A leucine on a helix, next to an open strand edge bordered by aspartates and arginines, marks the binding site examined here. The target is an Asp23 family protein from Streptosporangiaceae, or one domain of it, and its partner is a 64-residue minibinder.

Target sequence: MTPAGSNPETAAGTDTGPDLGAGVIAERVRGCPGVAKLSGGPFGTVATYLPGDRLTGVSVDERAVEIAIVATLDRPLPEIADEVRRAVADLVGERRVNVRIDDIMERS

Starting binder: PRLPQTWKEIKEFARKHDIELERNGLSITIHQDGSITIRGYSEKEKRLARLLKKKYGDKVKVAN

Here is the predicted structure of the unmutated complex.
């Protein structure tokens, strides 16, 4: 019952690739005018686990990035998706980007 | 007829079929290739998703 886990594995490691982390992706997505907030949906299935944290609305794997949002305005939905894709294009490499819109947030 | 582009257009289509679209009742995924996947969370929104699939064909997928 002794937790003899090793902690000094990649603590000092640095990834210099353009797909560094879901945190930078989430920051970019939150900056899009068409995005009100990130969404994990009712089951929280779109999420990334970071050291000591959990990031909702972004999931990255080898072939794809999934981004789930609540949209802000009643604009053409493909335009909102394209805005999100362009905001993260330099971070995702060759991965496909799927944008899921779970809701729209009316201002009034 | 072309695929509805906005949430308002989807609500108008639903009203024509006697469906009142609720918030949180519908989710739409826009794929990289321009196709869409529609998920309805209640019986009436699942019906709406199937009606959209029926009318717009291969551009629309329905998910559970």
């Amino acid at each position: 019952m002794t937790p003899a886990g090793s902690n000094p594995e990649t603590a000092a490691g640095t990834d210099t690739g353009p797909d560094l982390g879901a945190g930078v992706i989430a920051e970019r997505v939150r900056g899009c005018p068409g995005v009100a907030k990130l969404s994990g949906g009712p089951f929280g299935t779109v999420a990334t686990y970071l050291p000591g944290d959990r990031l909702t609305g972004v999931s990255v794997d080898e072939r794809a990035v999934e981004i789930a949002i609540v949209a802000t305005l009643d604009r053409p939905l493909p335009e909102i998706a394209d805005e999100v894709r362009r905001a993260v294009a330099d971070l995702v490499g060759e991965r496909r980007v799927n944008v899921r819109i779970d809701d729209i947030m009316e201002r009034s | 007829p072309r695929l509805p582009q906005t949430w308002k257009e989807i609500k108008e289509f639903a009203r024509k079929h006697d469906i009142e679209l609720e918030r949180n009742g519908l989710s739409i995924t826009i794929h990289q290739d321009g196709s869409i996947t529609i998920r309805g969370y209640s019986e009436k929104e699942k019906r709406l998703a199937r009606l959209l699939k029926k009318k717009y064909g291969d551009k629309v997928k329905v998910a559970n």

Every structure and binding outcome below comes from computation rather than experiment. Initially, binder I28 and I30 pair through their backbones with target I101 and V99, while binder residues 5 to 8 lie against target D74 to L77. Each variant makes two replacements in the template, the best binder so far, and these are carried forward only if predicted binding improves.

## Variant 1: K8Y and S27E

Binder K8, in the first helix, contacts target D74, while S27, in the first strand, hydrogen-bonds to target D102. The variant's predicted binding is weaker than the template's. Y8 loses hold of D74, and E27 forms a salt bridge with target R100 but lies near D102, where repulsion may outweigh that gain.

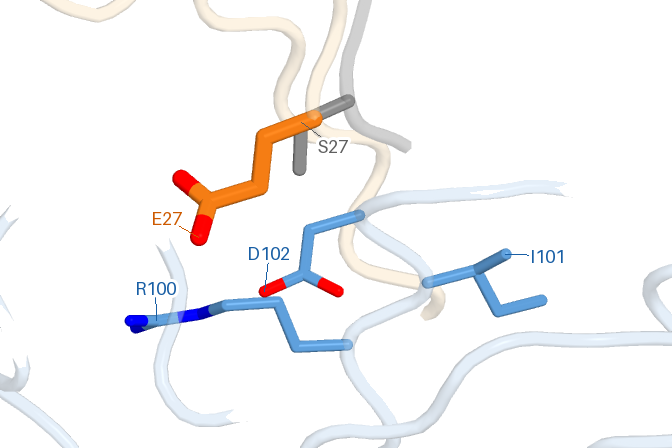
S27E beside target R100 and D102, with the old side chain gray, the new one orange and target residues blue. In every panel, a dashed line is a polar contact in that particular model; the description keeps to bonds found in a majority of the models.

## Variant 2: K8S and L26W

Binder K8 rests against target D74, and strand residue L26 grazes target I101 and D102. Affinity is estimated to be close to the template's. S8 hydrogen-bonds to D74, while W26 only brushes D102, so its bulk probably buries little surface. Binder S27 still touches D102 but loses its hydrogen bond.

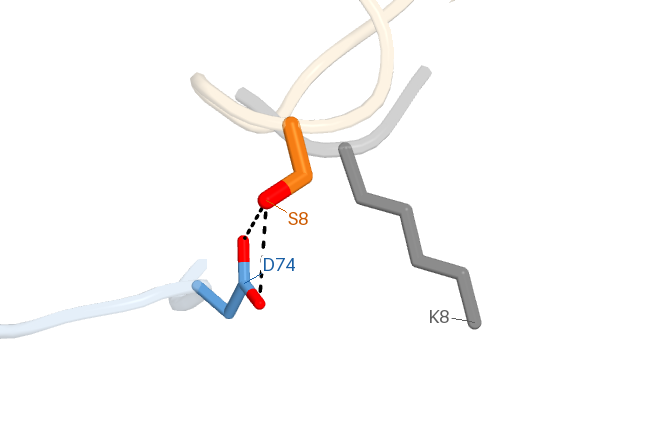
K8S beside target D74.

## Variant 3: K11E and I28M

Binder helix residue K11 skims target E106, and I28 pairs with target I101. In the model, the variant looks like neither a better nor a worse binder. E11 has no lasting contact, while M28 reaches target L77 and keeps the backbone pairing, which may matter more than its side chain.

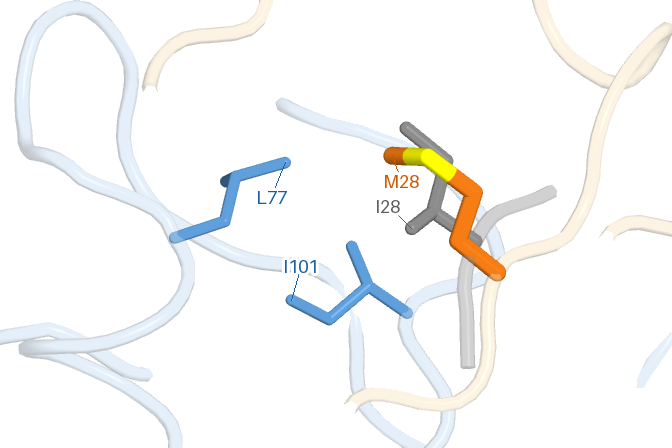
I28M with target L77 and I101.

## Variant 4: H31N and S42R

The backbone of binder strand residue H31 hydrogen-bonds to target R85, whereas loop residue S42 has no stable partner. These replacements are predicted to leave binding about the same. N31 only grazes target R85 and N98, and R42 remains free, so neither appears to add a useful interaction.

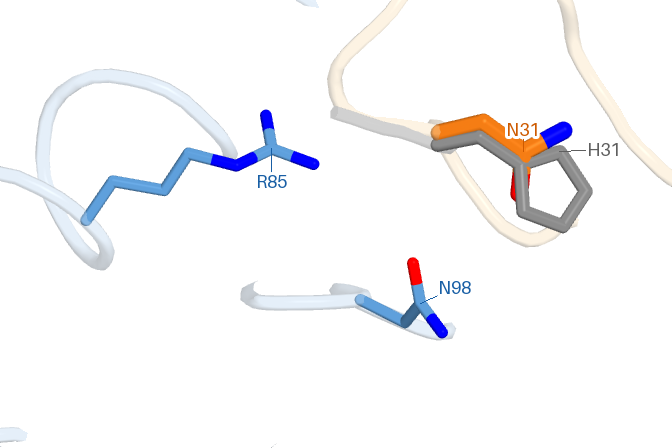
H31N with target R85 and N98.

## Variant 5: K11Y and N24T

Binder K11 and loop residue N24 lightly touch target E106 and D103, respectively. Computed binding is weaker than that of the template. Y11 now skims target I104, and T24 still skims D103. Such marginal contacts do not explain the loss.

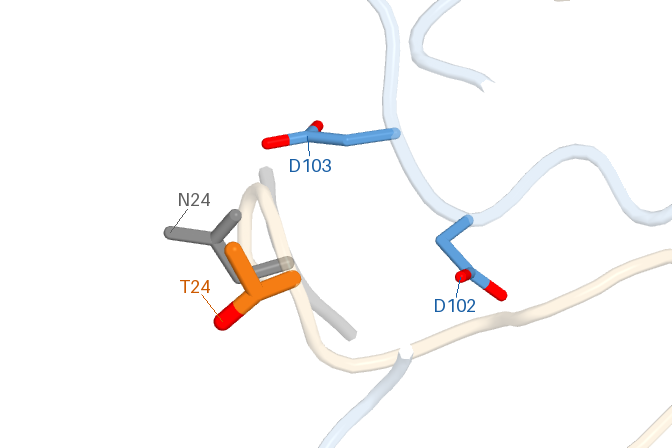
N24T near target D102 and D103.

## Variant 6: K8Q and Q32L

Binder K8 contacts target D74, and loop residue Q32 hydrogen-bonds to the backbone of target V97. The estimated affinity stays near the template's. Q8 releases D74, and L32 trades the hydrogen bond for packing against target R85, which may offset the losses.

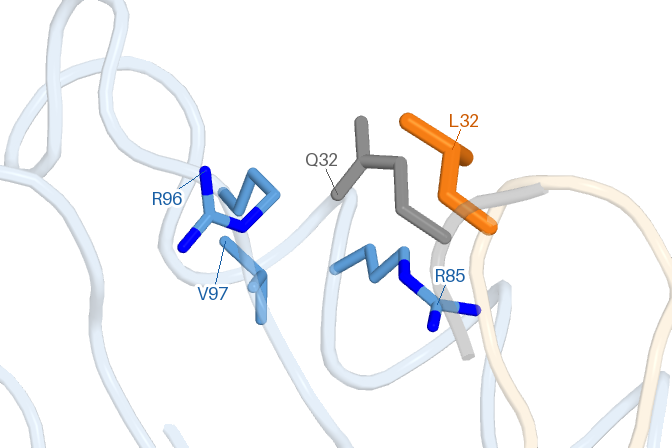
Q32L with target R85, R96 and V97.

## Variant 7: L26V and S27D

On the binder strand, L26 brushes target I101 and D102, and S27 hydrogen-bonds to D102. The modelled variant looks like a worse binder than the template. V26 remains peripheral, while D27 forms a salt bridge with target R100 close to D102. The resemblance to S27E suggests that an acid is poorly suited here.

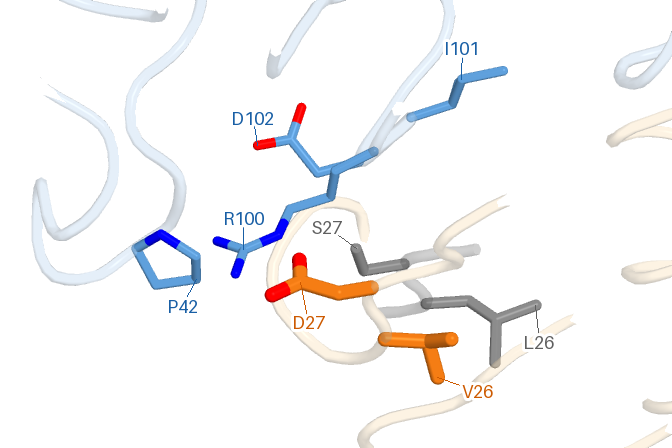
S27D and L26V with target P42, R100, I101 and D102.

## Variant 8: W7K and N24K

Binder helix residue W7 lies against target L77, I101 and I104, with a backbone hydrogen bond to D74, while binder N24 grazes target D103. The replacements make little difference to predicted binding. K7 hydrogen-bonds to the backbone of target A71 and still touches I104, and K24 settles against D103. Binder I10 also gains target I104, and binder K11 and L21 reach target M105, possibly compensating for the missing ring.

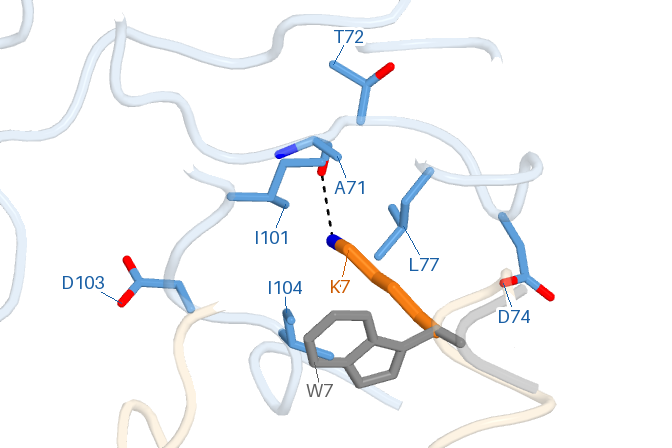
W7K among target A71, D74, L77, I101 and I104.

## Variant 9: I30F and H31Y

Binder I30 sits against target L77 and A81, and both it and H31 hydrogen-bond through their backbones to target R85. Predicted binding is stronger than the template's, and this variant becomes the template. F30 keeps its backbone bonds and extends to target P78 and I101, while Y31 lies on target N98. The phenyl ring plausibly fills the hydrophobic space between helix and strand more fully, although either replacement could contribute.

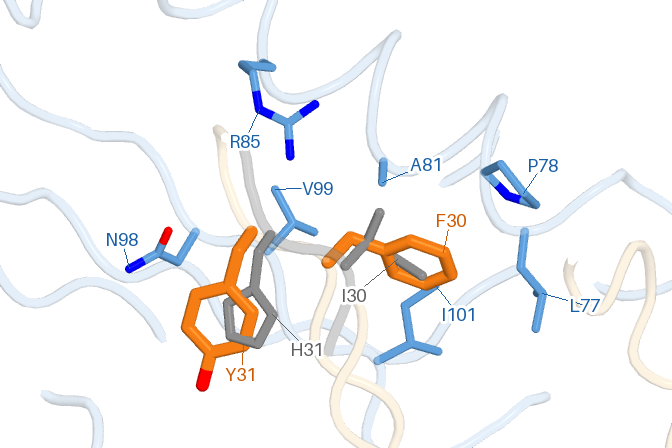
I30F and H31Y with target L77, P78, A81, N98 and I101.

## Variant 10: W7Q and S27K

In this template, binder W7 touches target I104, and S27 hydrogen-bonds to target D102. Affinity is estimated to be far lower than the template's. The binder cannot be placed reliably, so its contacts are unknown. Lysine may crowd or repel target R100, and losing the tryptophan may add to the cost.

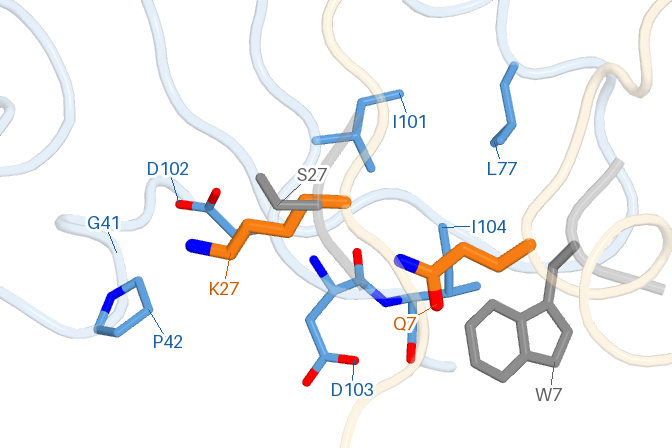
W7Q and S27K, laid onto the template's pose, near target L77, I101, D102 and I104.

## Variant 11: R23H and S42R

Binder loop residue R23 forms a salt bridge with target D103, while S42 has no regular contact. The variant looks like a better binder in the model, and both replacements enter the template. H23 hydrogen-bonds to D103 and rests against it, whereas R42 finds no partner. A closer fit at D103 could help, but an indirect effect of R42 cannot be excluded.

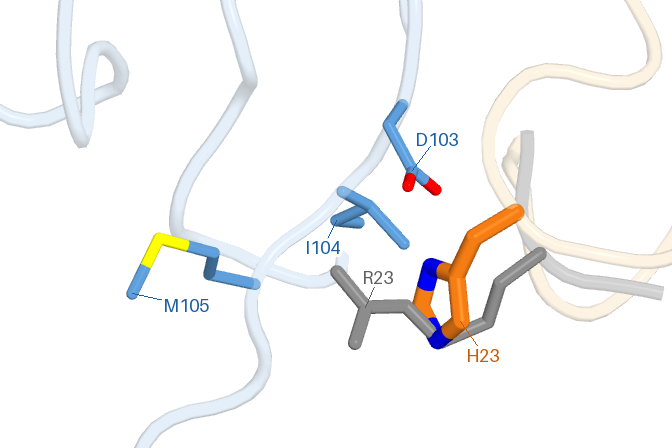
R23H with target D103, I104 and M105.

## Variant 12: S27D and F30L

Binder S27 now touches target R100 as well as D102, and F30 occupies the hydrophobic patch around target L77. The replacements are predicted to worsen binding. L30 keeps the same partners, and D27 bridges to R100 while pressing against D102. Binder Q32 loses a backbone hydrogen bond to target N98, although other contacts appear, including a salt bridge from binder K11 to target E106. The acid is again suspect, but leucine may also fill the patch less well.

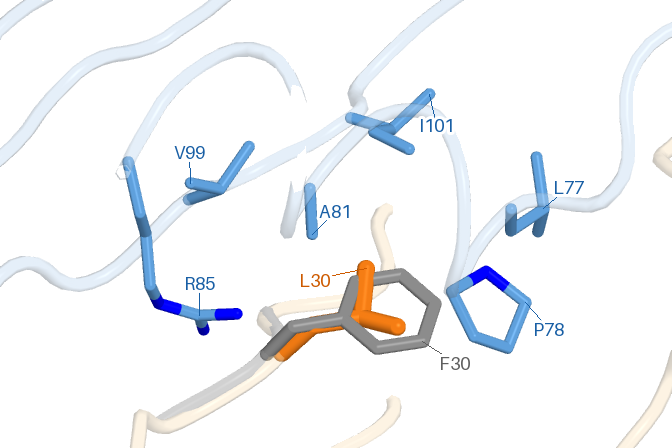
F30L among target L77, P78, A81 and I101.

## Variant 13: Y31R and Q32N

Binder Y31 contacts target R85 and N98, and Q32 hydrogen-bonds to target V97 and N98. Computed binding is on par with the template's. R31 preserves the tyrosine's contacts, and N32 adds packing against target R96 and a backbone pairing with V97. This end of the strand seems to accept varied polar side chains.

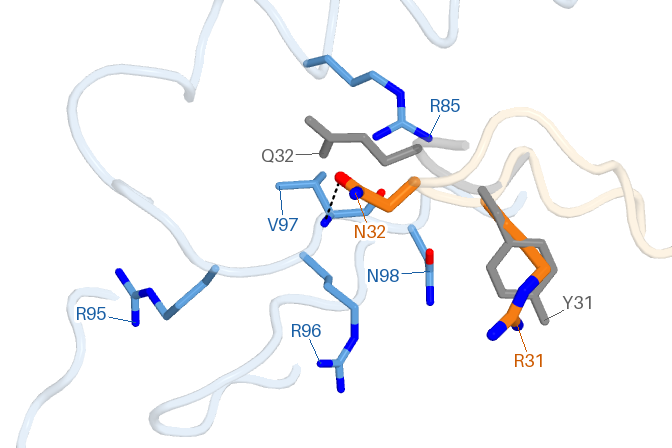
Q32N and Y31R with target R85, R96, V97 and N98.

## Variant 14: S27K and Y31H

Binder S27 lies between target R100 and D102, while Y31 meets target R85 and N98. The estimated affinity falls far below the template's. No dependable arrangement of the complex emerges. Both variants carrying K27 behave this way, which implicates a long cation beside R100, though that replacement is never tested alone.

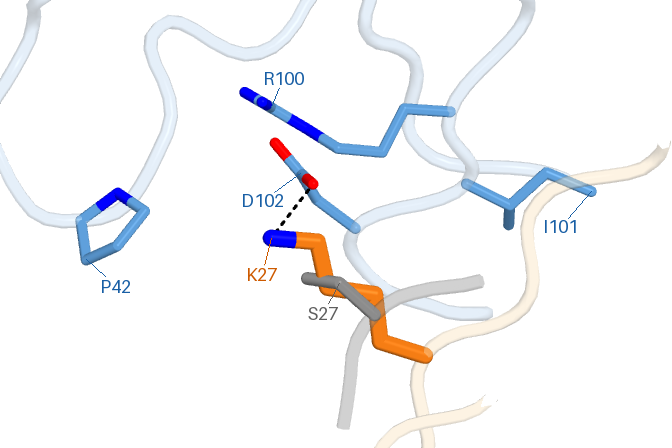
S27K with target P42, R100, I101 and D102.

## Variant 15: R2P and H23R

Binder R2, in the N-terminal loop, has no persistent contact, and H23 hydrogen-bonds to target D103. As modelled, the variant looks neither better nor worse than the template. P2 stays free, and R23 packs against D103 and restores the salt bridge. Either residue apparently serves at position 23, so the gain in variant 11 cannot simply be assigned to histidine.

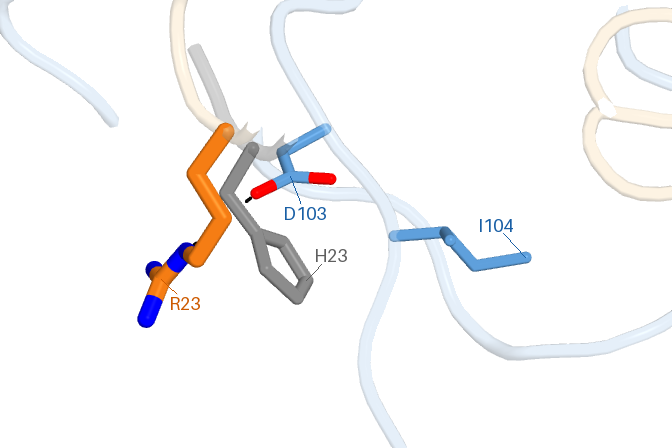
H23R beside target D103 and I104.

## Variant 16: H23D and F30I

Binder H23 engages target D103, and F30 touches target L77, P78, A81 and I101. Together the replacements are expected to weaken binding. D23 puts a negative charge near D103, I30 no longer reaches P78 or I101, and binder Q32 loses its bond to target N98. Repulsion and reduced packing are both plausible causes.

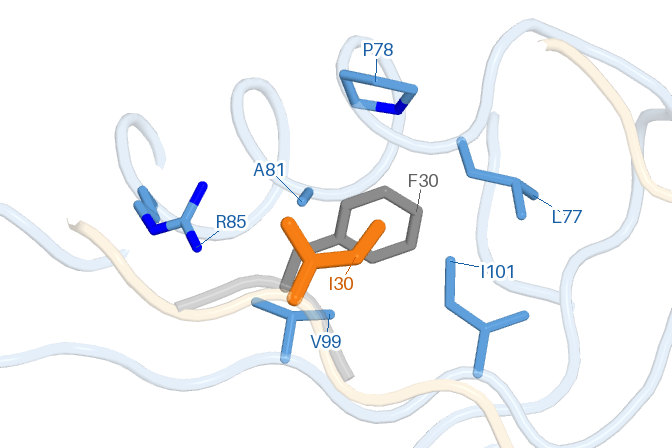
F30I among target L77, P78, A81 and I101.

## Variant 17: P4F and Q5M

In the binder's N-terminal loop, P4 lacks a stable contact and Q5 pairs with the backbone of target L77. Predicted binding is stronger than the template's, and both replacements are kept. F4 brushes target P76 and P78, and M5 retains the pairing. Binder T6 and the W7 backbone gain hydrogen bonds to target D74, so the benefit may come from a better-seated loop.

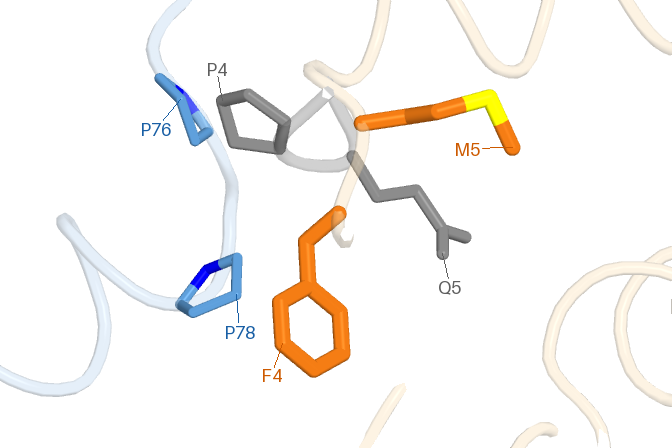
Q5M and P4F near target P76 and P78.

## What the target favors

The best design overall is variant 17, which carries P4F, Q5M, R23H, I30F, H31Y and S42R. It is predicted to bind far better than the starting binder, with a confidently modelled interface.

Final binder: PRLFMTWKEIKEFARKHDIELEHNGLSITFYQDGSITIRGYREKEKRLARLLKKKYGDKVKVAN

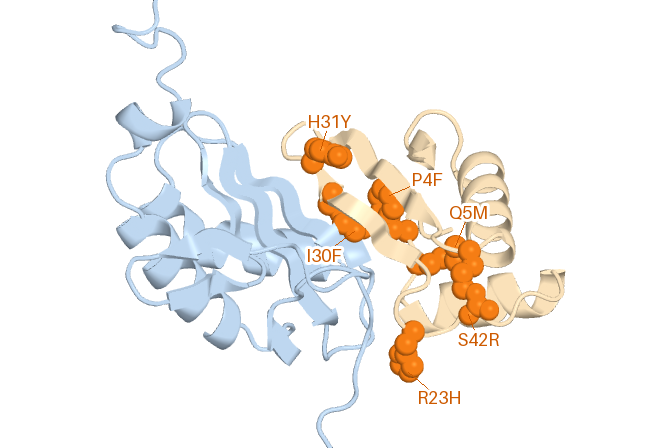
The final complex, with the target pale blue, the binder pale orange and side chains that differ from the start as orange spheres.

The predictions favor a binder strand whose positions 28 and 30 pair with the backbone of target I101 and V99. Position 30 appears to suit a large hydrophobic side chain reaching target L77, P78, A81 and I101, with phenylalanine, introduced alongside Y31, faring best. Binder residues 5 to 8 form a second anchor along target D74 to L77, where the nonpolar pair F4 and M5 is favored. Binder position 23 suits histidine or arginine facing target D103, while positions 8, 31 and 32 tolerate several side chains.

The predictions also favor a small, neutral serine at binder position 27, between target R100 and D102. Every variant with a charge there fares worse, and far worse with lysine, although each carries a second replacement. They likewise argue against combining an acid opposite target D103 with a smaller side chain at binder position 30.